Side-chain changes in a minibinder against a DUF3788 family protein

The target is a bacterial DUF3788 family protein.

Target sequence: MEKPCLNDKNEYPNDEVLSRYLGKVKKTWDSFIDFINESYPSFFGEWRYYKDGMSWLYKLTKKKKTISWISIYHNKFKTTFYFPDKAEGLITASKLKKEYIDQFIHGKRYGKIRGITVEIKKPADLNATKTLIEIKEQVK

Starting binder sequence: QNLSYAEQIMAINALLEEVKSYSEHATPESIAKYRSYAAQFLAVLAGDNSPAESRRRRARIIRQLMDLFVQLDREDAEYRRRHGLN

Folding the sequences together gives this model.
């Protein structure tokens, strides 16, 4: 399994650092952040370094609810969402590509929780992430 | 199962959130377990353990939280049975 690439605790993931790793995908990252700020002003984003994994992760929350985790790789980033079993109807009825619906249906359960991860390499990849945010907002 | 570091952090966070939002029918024992597992997670994050030791501790917390879900399901089913609910 790939590992996130922001591995220096002393190198906070500012725009310069993110540009270095994301390359051309930095523009897509900026578009995603702009979208969040415009469409979900109540969301709070925070970088945190996890020393046991030696990696910075971006945590997107609304109050005390985790919306999504974002991890940075060379020339891409990934958005990860966890959903309870009760979200299955919303997921299967959504406009998500079959690929992501299948990730949930066949996903590893942690109790009653399963994850969906979207790999972002170009702007169109954000469509799935945007849909997952909508679903996450509908699940209580 | 062999989870990545990112998977462990995300899974523990998701499990803690879902357990906390679970039915009001949790017993005092289940509540105490939740608090203990949450405290253990914070200790791992704050601790100065080796990466391998921290990974082992997170894996244990994941298993404990999954077991707690099973316990909460049993407690909820018992509550519904006692009160004539489905």
């Amino acid at each position: 399994m790939e590992k996130p690439c922001l591995n220096d605790k002393n190198e906070y993931p500012n725009d310069e650092v993110l540009s270095r790793y994301l390359g051309k995908v930095k523009k897509t990252w900026d578009s995603f952040i702009d979208f969040i700020n415009e469409s979900y002003p109540s969301f709070f984003g925070e970088w945190r370094y996890y020393k046991d994994g030696m990696s910075w992760l971006y945590k997107l929350t609304k109050k005390k609810k985790t919306i999504s985790w974002i991890s940075i790789y060379h020339n891409k980033f990934k958005t990860t969402f966890y959903f309870p079993d009760k979200a299955e109807g919303l997921i299967t009825a959504s406009k998500l590509k079959k690929e992501y619906i299948d990730q949930f249906i066949h996903g590893k359960r942690y109790g009653k929780i399963r994850g969906i991860t979207v790999e972002i390499k170009k702007p169109a990849d954000l469509n799935a992430t945007k849909t997952l945010i909508e679903i996450k907002e509908q699940v209580k | 199962q062999n989870l990545s570091y990112a998977e462990q952090i995300m899974a523990i966070n998701a499990l803690l959130e879902e357990v906390k939002s679970y039915s009001e029918h949790a017993t005092p024992e289940s509540i105490a377990k939740y608090r203990s597992y949450a405290a253990q997670f914070l200790a791992v994050l704050a601790g100065d353990n080796s990466p391998a030791e921290s990974r082992r501790r997170r894996a244990r917390i994941i298993r404990q939280l999954m077991d707690l879900f099973v316990q909460l399901d049993r407690e909820d089913a018992e509550y519904r049975r006692r009160h004539g609910l489905n």

All structures and binding effects here are computed predictions, not experimental measurements.

The first step is E17H, in binder helix 1. E17 rests against target T66 and hydrogen-bonds to both its side chain and its backbone. Predicted affinity decreases sharply. The variant cannot be placed reliably on the target, perhaps because a histidine ring cannot reproduce the hydrogen bonds of a carboxylate. The starting design remains the incumbent, the best design so far.

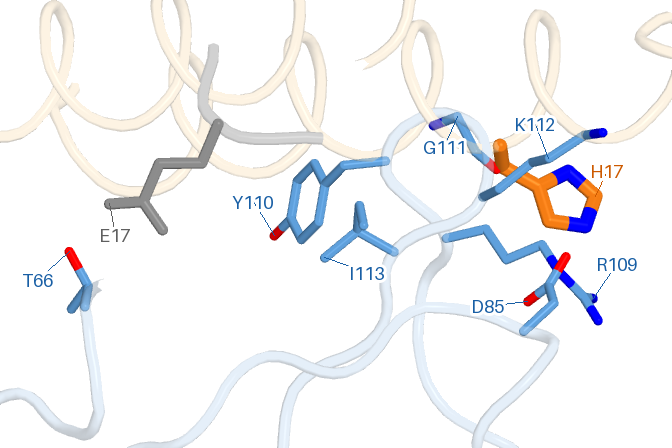
E17H laid onto the earlier pose, with target T66 and Y110 among the residues drawn; the old side chain is gray, the new one orange and target residues blue. Throughout, dashed lines are the polar contacts of just the one model drawn; the discussion ignores those that don't recur across predictions.

The next step combines A11T and E17R, changing an alanine that touches target Y110 and the glutamate bonded to target T66. The pair is predicted to bind far more weakly and is dropped. Again no reliable complex emerges. Arginine's inability to accept glutamate's hydrogen bonds is a plausible cause, although T11 may contribute.

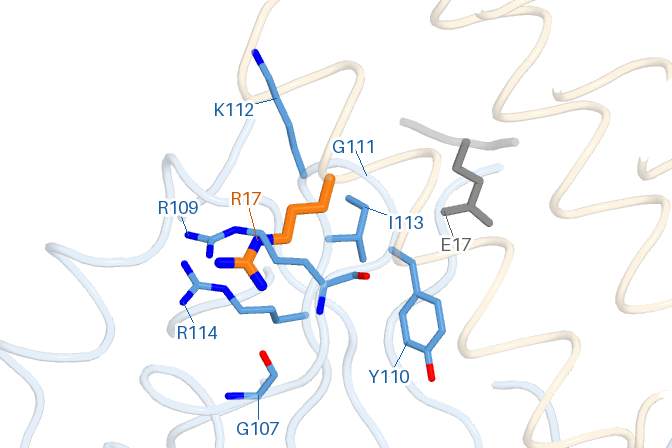
E17R laid onto the earlier pose, shown with target Y110, K112 and I113.

D73Q, in helix 3, replaces an aspartate that forms a salt bridge with target K112. Predicted affinity is essentially unchanged, and the incumbent stays. Q73 only grazes the lysine, and binder G47 loses its backbone hydrogen bond to target K51. Neither interaction seems to matter much in this design.

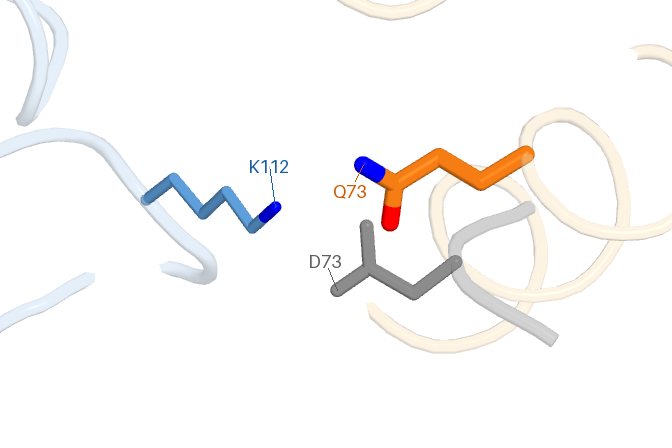
D73Q beside target K112.

E18D and M66I alter residues that lie against target I113 and Y110, respectively. The calculation strongly disfavors the pair, which is discarded. No dependable pose is found. The shorter aspartate and the branched isoleucine may fail to reach their partners, but their effects cannot be separated.

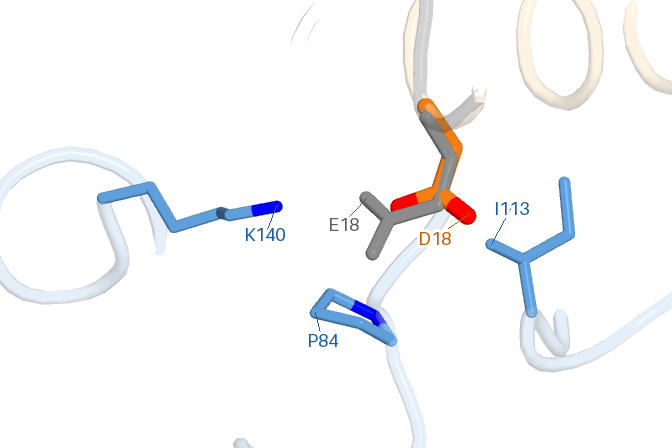
E18D with target P84, I113 and K140.

N13R comes together with R58V. N13 hydrogen-bonds to target K59 and T66 and touches target W69, while R58 forms a salt bridge with target D52. The predicted effect is strongly negative, so the incumbent stands. With no trustworthy pose, one can only infer that a positive charge near target K59, the removal of the salt bridge, or both are costly.

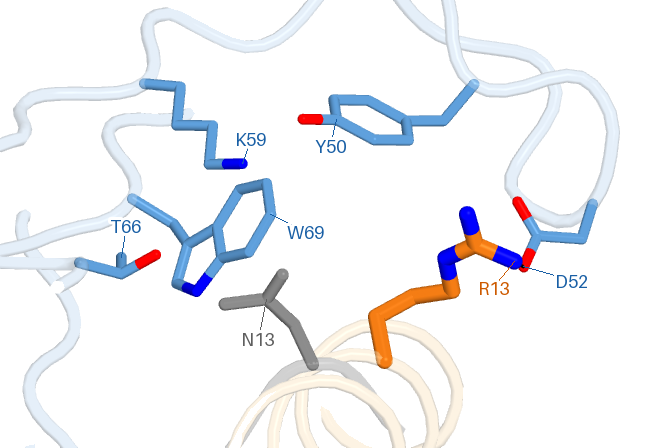
N13R with target K59, T66 and W69.

F69D replaces a helix 3 phenylalanine that lies on G111 and K112 in a target loop. Predicted affinity increases greatly, and the variant becomes the incumbent. D69 forms a salt bridge with target K112, binder E18 gains another to the same lysine, and binder M66 now reaches target G111. Exchanging a bulky ring for a small acid probably complements the lysine and lets neighboring side chains settle against the loop.

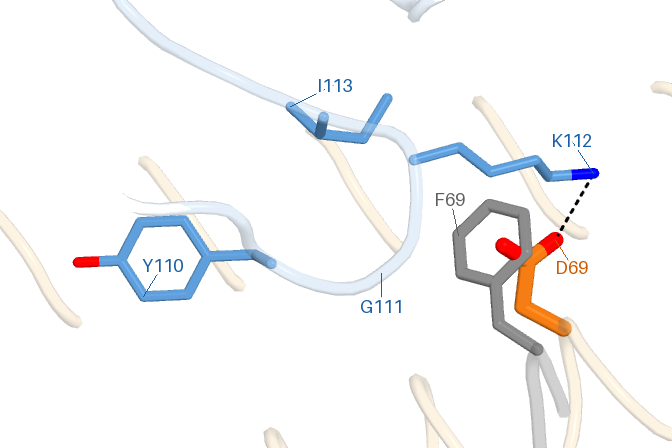
F69D beside target Y110, G111, K112 and I113.

With D69 in place, the next mutations are D48G and I62E. D48, in a binder loop, makes a salt bridge with target K51, and I62 just brushes target Y110. The pair is predicted to diminish binding and is not kept. G48 has no stable contact, while E62 pairs with target K108. The binder shifts, and its N13 loses the hydrogen bonds to target K59 and T66. The new salt bridge apparently does not repay these losses.

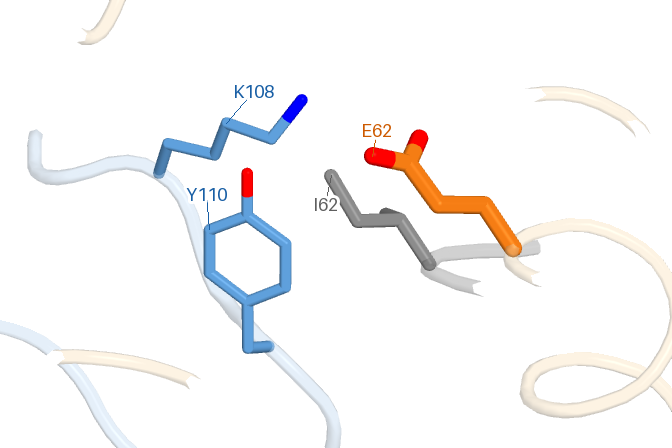
I62E with target K108 and Y110, the old binder laid onto the new pose.

M66K and D69E change the methionine lying on target Y110 and G111 and the aspartate paired with target K112. This variant is predicted to bind much more weakly, leaving the incumbent in place. K66 makes no lasting contact, E69 touches target G111 without forming the salt bridge, and binder N13 again loses its hydrogen bonds. Lysine may be a poor substitute for nonpolar packing on an already basic loop, though either mutation could be responsible.

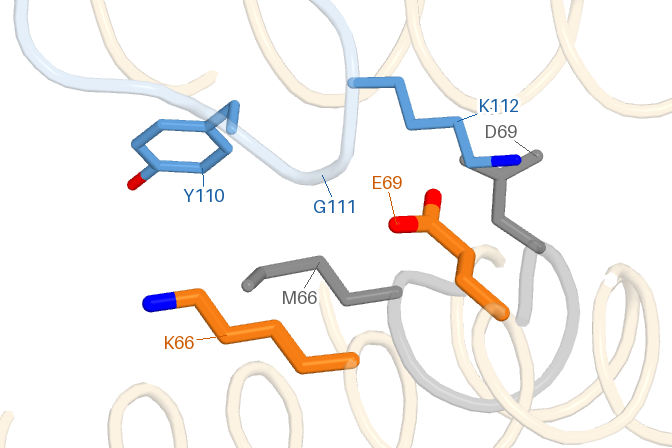
M66K and D69E with target Y110, G111 and K112.

A6L enlarges a helix 1 alanine that has no consistent contact with the target. Predicted affinity decreases steeply, and A6 is retained. The variant has no reliable pose, so contacts offer no explanation.

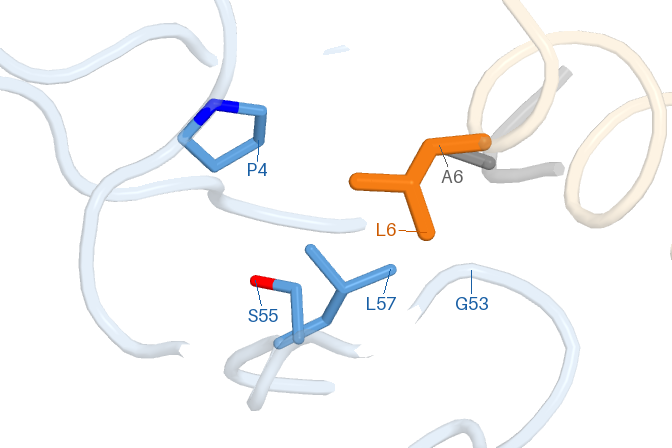
A6L with target P4, G53, S55 and L57.

M10I is tested with E17D. M10 sits on target W69, T80 and Y82, and E17 touches target K65 while bonding to target T66. The predicted effect is large and negative, and neither mutation is kept. I10 retains the methionine's partners and adds target L57. D17 pairs with target K59 and still bonds to the side chain of target T66, but no longer to its backbone. The pose shifts and binder N13 loses its hydrogen bonds. A shorter acid may pull the helix out of position, although branching at residue 10 could also do so.

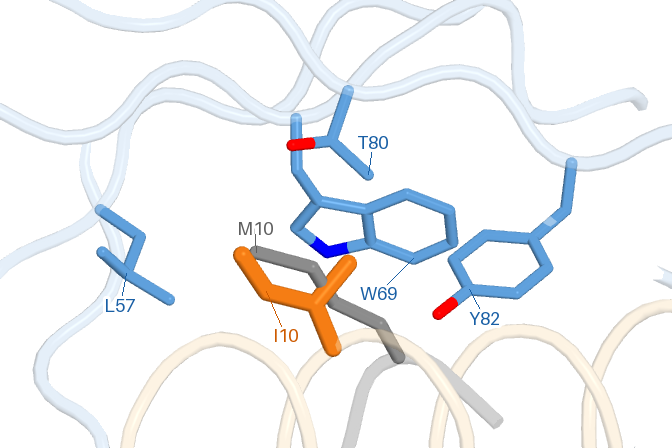
M10I with target L57, W69, T80 and Y82.

A11L and D69M replace the alanine against target Y110 and the aspartate that pairs with target K112. Together they are predicted to boost binding, giving a new incumbent. L11 reaches target Y82, Y110 and I113, M69 lies along target G111 and K112, and binder A6 and M10 both gain contact with target L57. The salt bridges from binder positions 18 and 69 disappear, so broader nonpolar packing seems able to outweigh them. Neither mutation can be credited alone.

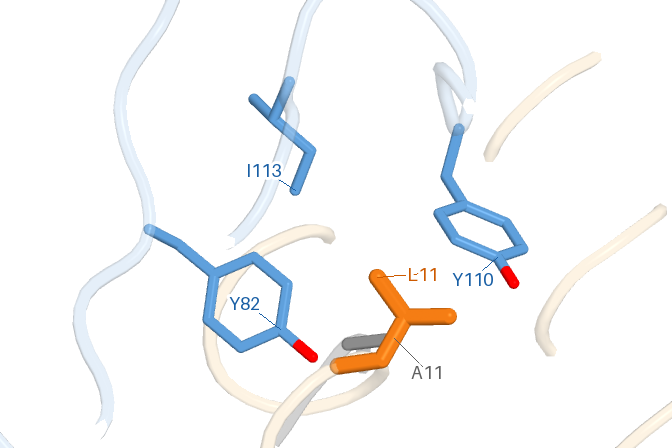
A11L with target Y82, Y110 and I113.

Y5I and Y22M lie at opposite ends of helix 1. Y5 contacts target D52, G53 and S55, hydrogen-bonding to the last two, whereas Y22 scarcely meets target K112. The variant is predicted to bind more tightly, and both mutations are carried forward. I5 touches target D52 and G53 without hydrogen bonds, and M22 rests on target K112. Binder A6 and R58 also gain packing against target P4 and D52, respectively. Smaller side chains may let the helix seat more closely, but which end matters is unresolved.

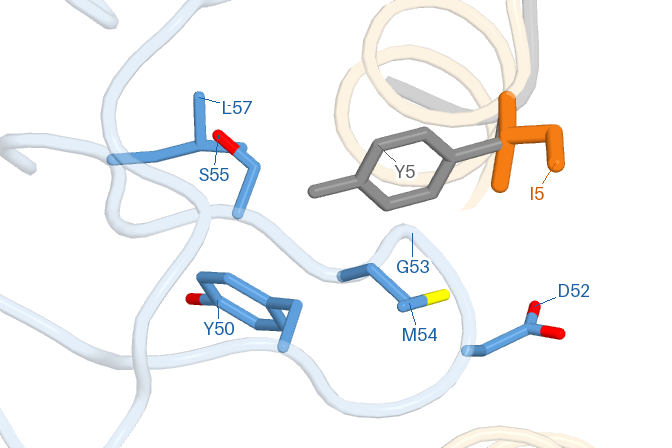
Y5I with target D52, G53 and S55.

L45M changes a helix 2 leucine that leans on target Y50. The predicted effect is about neutral, so L45 stays. Methionine meets the same ring, suggesting that either nonpolar side chain serves. Elsewhere, binder K20 comes near the like charge of target K64.

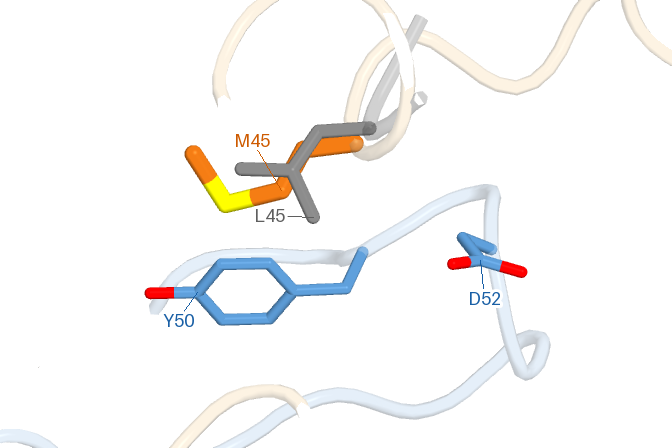
L45M with target Y50 and D52.

L11Y and M69Y put aromatic rings where leucine touches target Y82 and Y110 and methionine touches target G111. The calculation disfavors the pair, and the incumbent holds. Y11 keeps leucine's partners, adds target I113 and hydrogen-bonds to the backbone of target Y110, while Y69 lies on target K112. However, binder L15 loses contact with target Y110, and binder D73 loses its salt bridge. One or both rings may be gaining contacts by displacing their neighbors.

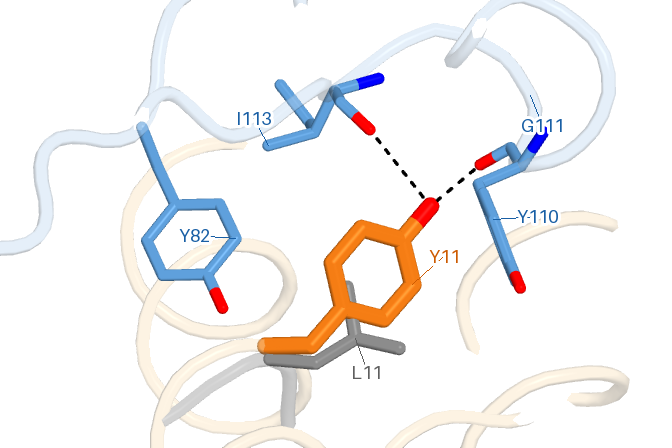
L11Y with target Y82, Y110, G111 and I113.

N13A is paired with M69L. In the incumbent, N13 touches target W69 without its earlier hydrogen bonds, and M69 touches target G111. Predicted affinity decreases greatly, and the pair is set aside. A13 still meets the tryptophan, L69 only skims target Y110 and K112, and binder E17 no longer packs against target T66. Leucine may fit the loop poorly, or alanine may give the nearby glutamate less support.

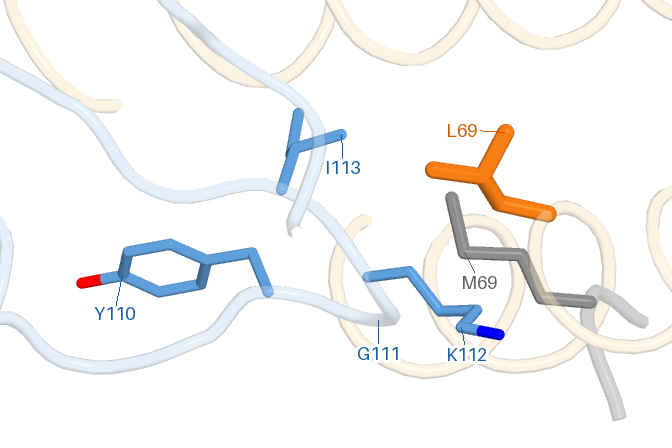
M69L with target Y110, G111, K112 and I113.

A6L is now combined with N13D. Here A6 contacts target P4 and L57, and N13 contacts target W69. Predicted binding is about the same, so the incumbent is unchanged. L6 adds contacts with target G53 and S55, and D13 forms a salt bridge with target K59 and a hydrogen bond to target W69. Binder R58 loses its packing on target D52. A6L alone was strongly disfavored earlier, so either D13 compensates or the intervening mutations help accommodate leucine.

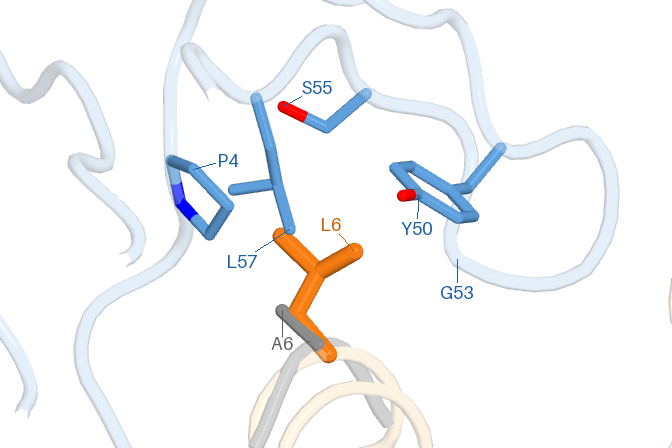
A6L with target P4, Y50, G53, S55 and L57.

The best design overall carries Y5I, A11L, Y22M and F69M relative to the start. It is predicted to bind far more tightly, and its interface is modelled with confidence.

Final binder sequence: QNLSIAEQIMLINALLEEVKSMSEHATPESIAKYRSYAAQFLAVLAGDNSPAESRRRRARIIRQLMDLMVQLDREDAEYRRRHGLN

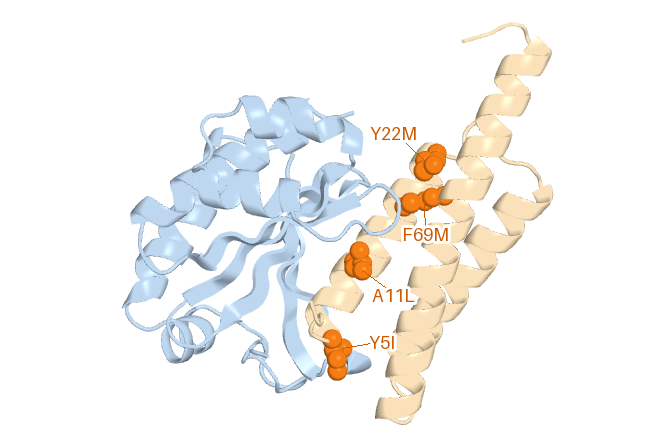
The whole final complex, with the target pale blue, the binder pale orange and the side chains that differ from the start as orange spheres.

The predictions favor a binder whose first helix presents a largely nonpolar face. Binder I5, A6, I9 and M10 cover target P4, Y50, G53, L57 and W69, while binder L11, A14 and L15 meet target Y82, Y110 and I113. Beside this face they favor glutamate at binder position 17, long enough to bond to both the side chain and backbone of target T66. Every variant replacing it fares much worse, although only histidine is tested alone. At binder position 13, asparagine or aspartate appears acceptable, whereas arginine and alanine occur only in strongly disfavored pairs.

Along the target loop from Y110 to K112, the calculations favor a design with flexible methionines at binder positions 22, 66 and 69. Aspartate at 69 is also clearly preferred to phenylalanine. Binder D48 and R58 complement target K51 and D52, while the salt bridge from binder D73 seems dispensable, at least in the starting design. The predictions argue against tyrosines at 11 and 69 together, against the tested pairs that remove M66, and against assuming that position 6 has room for leucine in every background. They do not reward a new salt bridge or hydrogen bond that comes at the expense of the surrounding fit.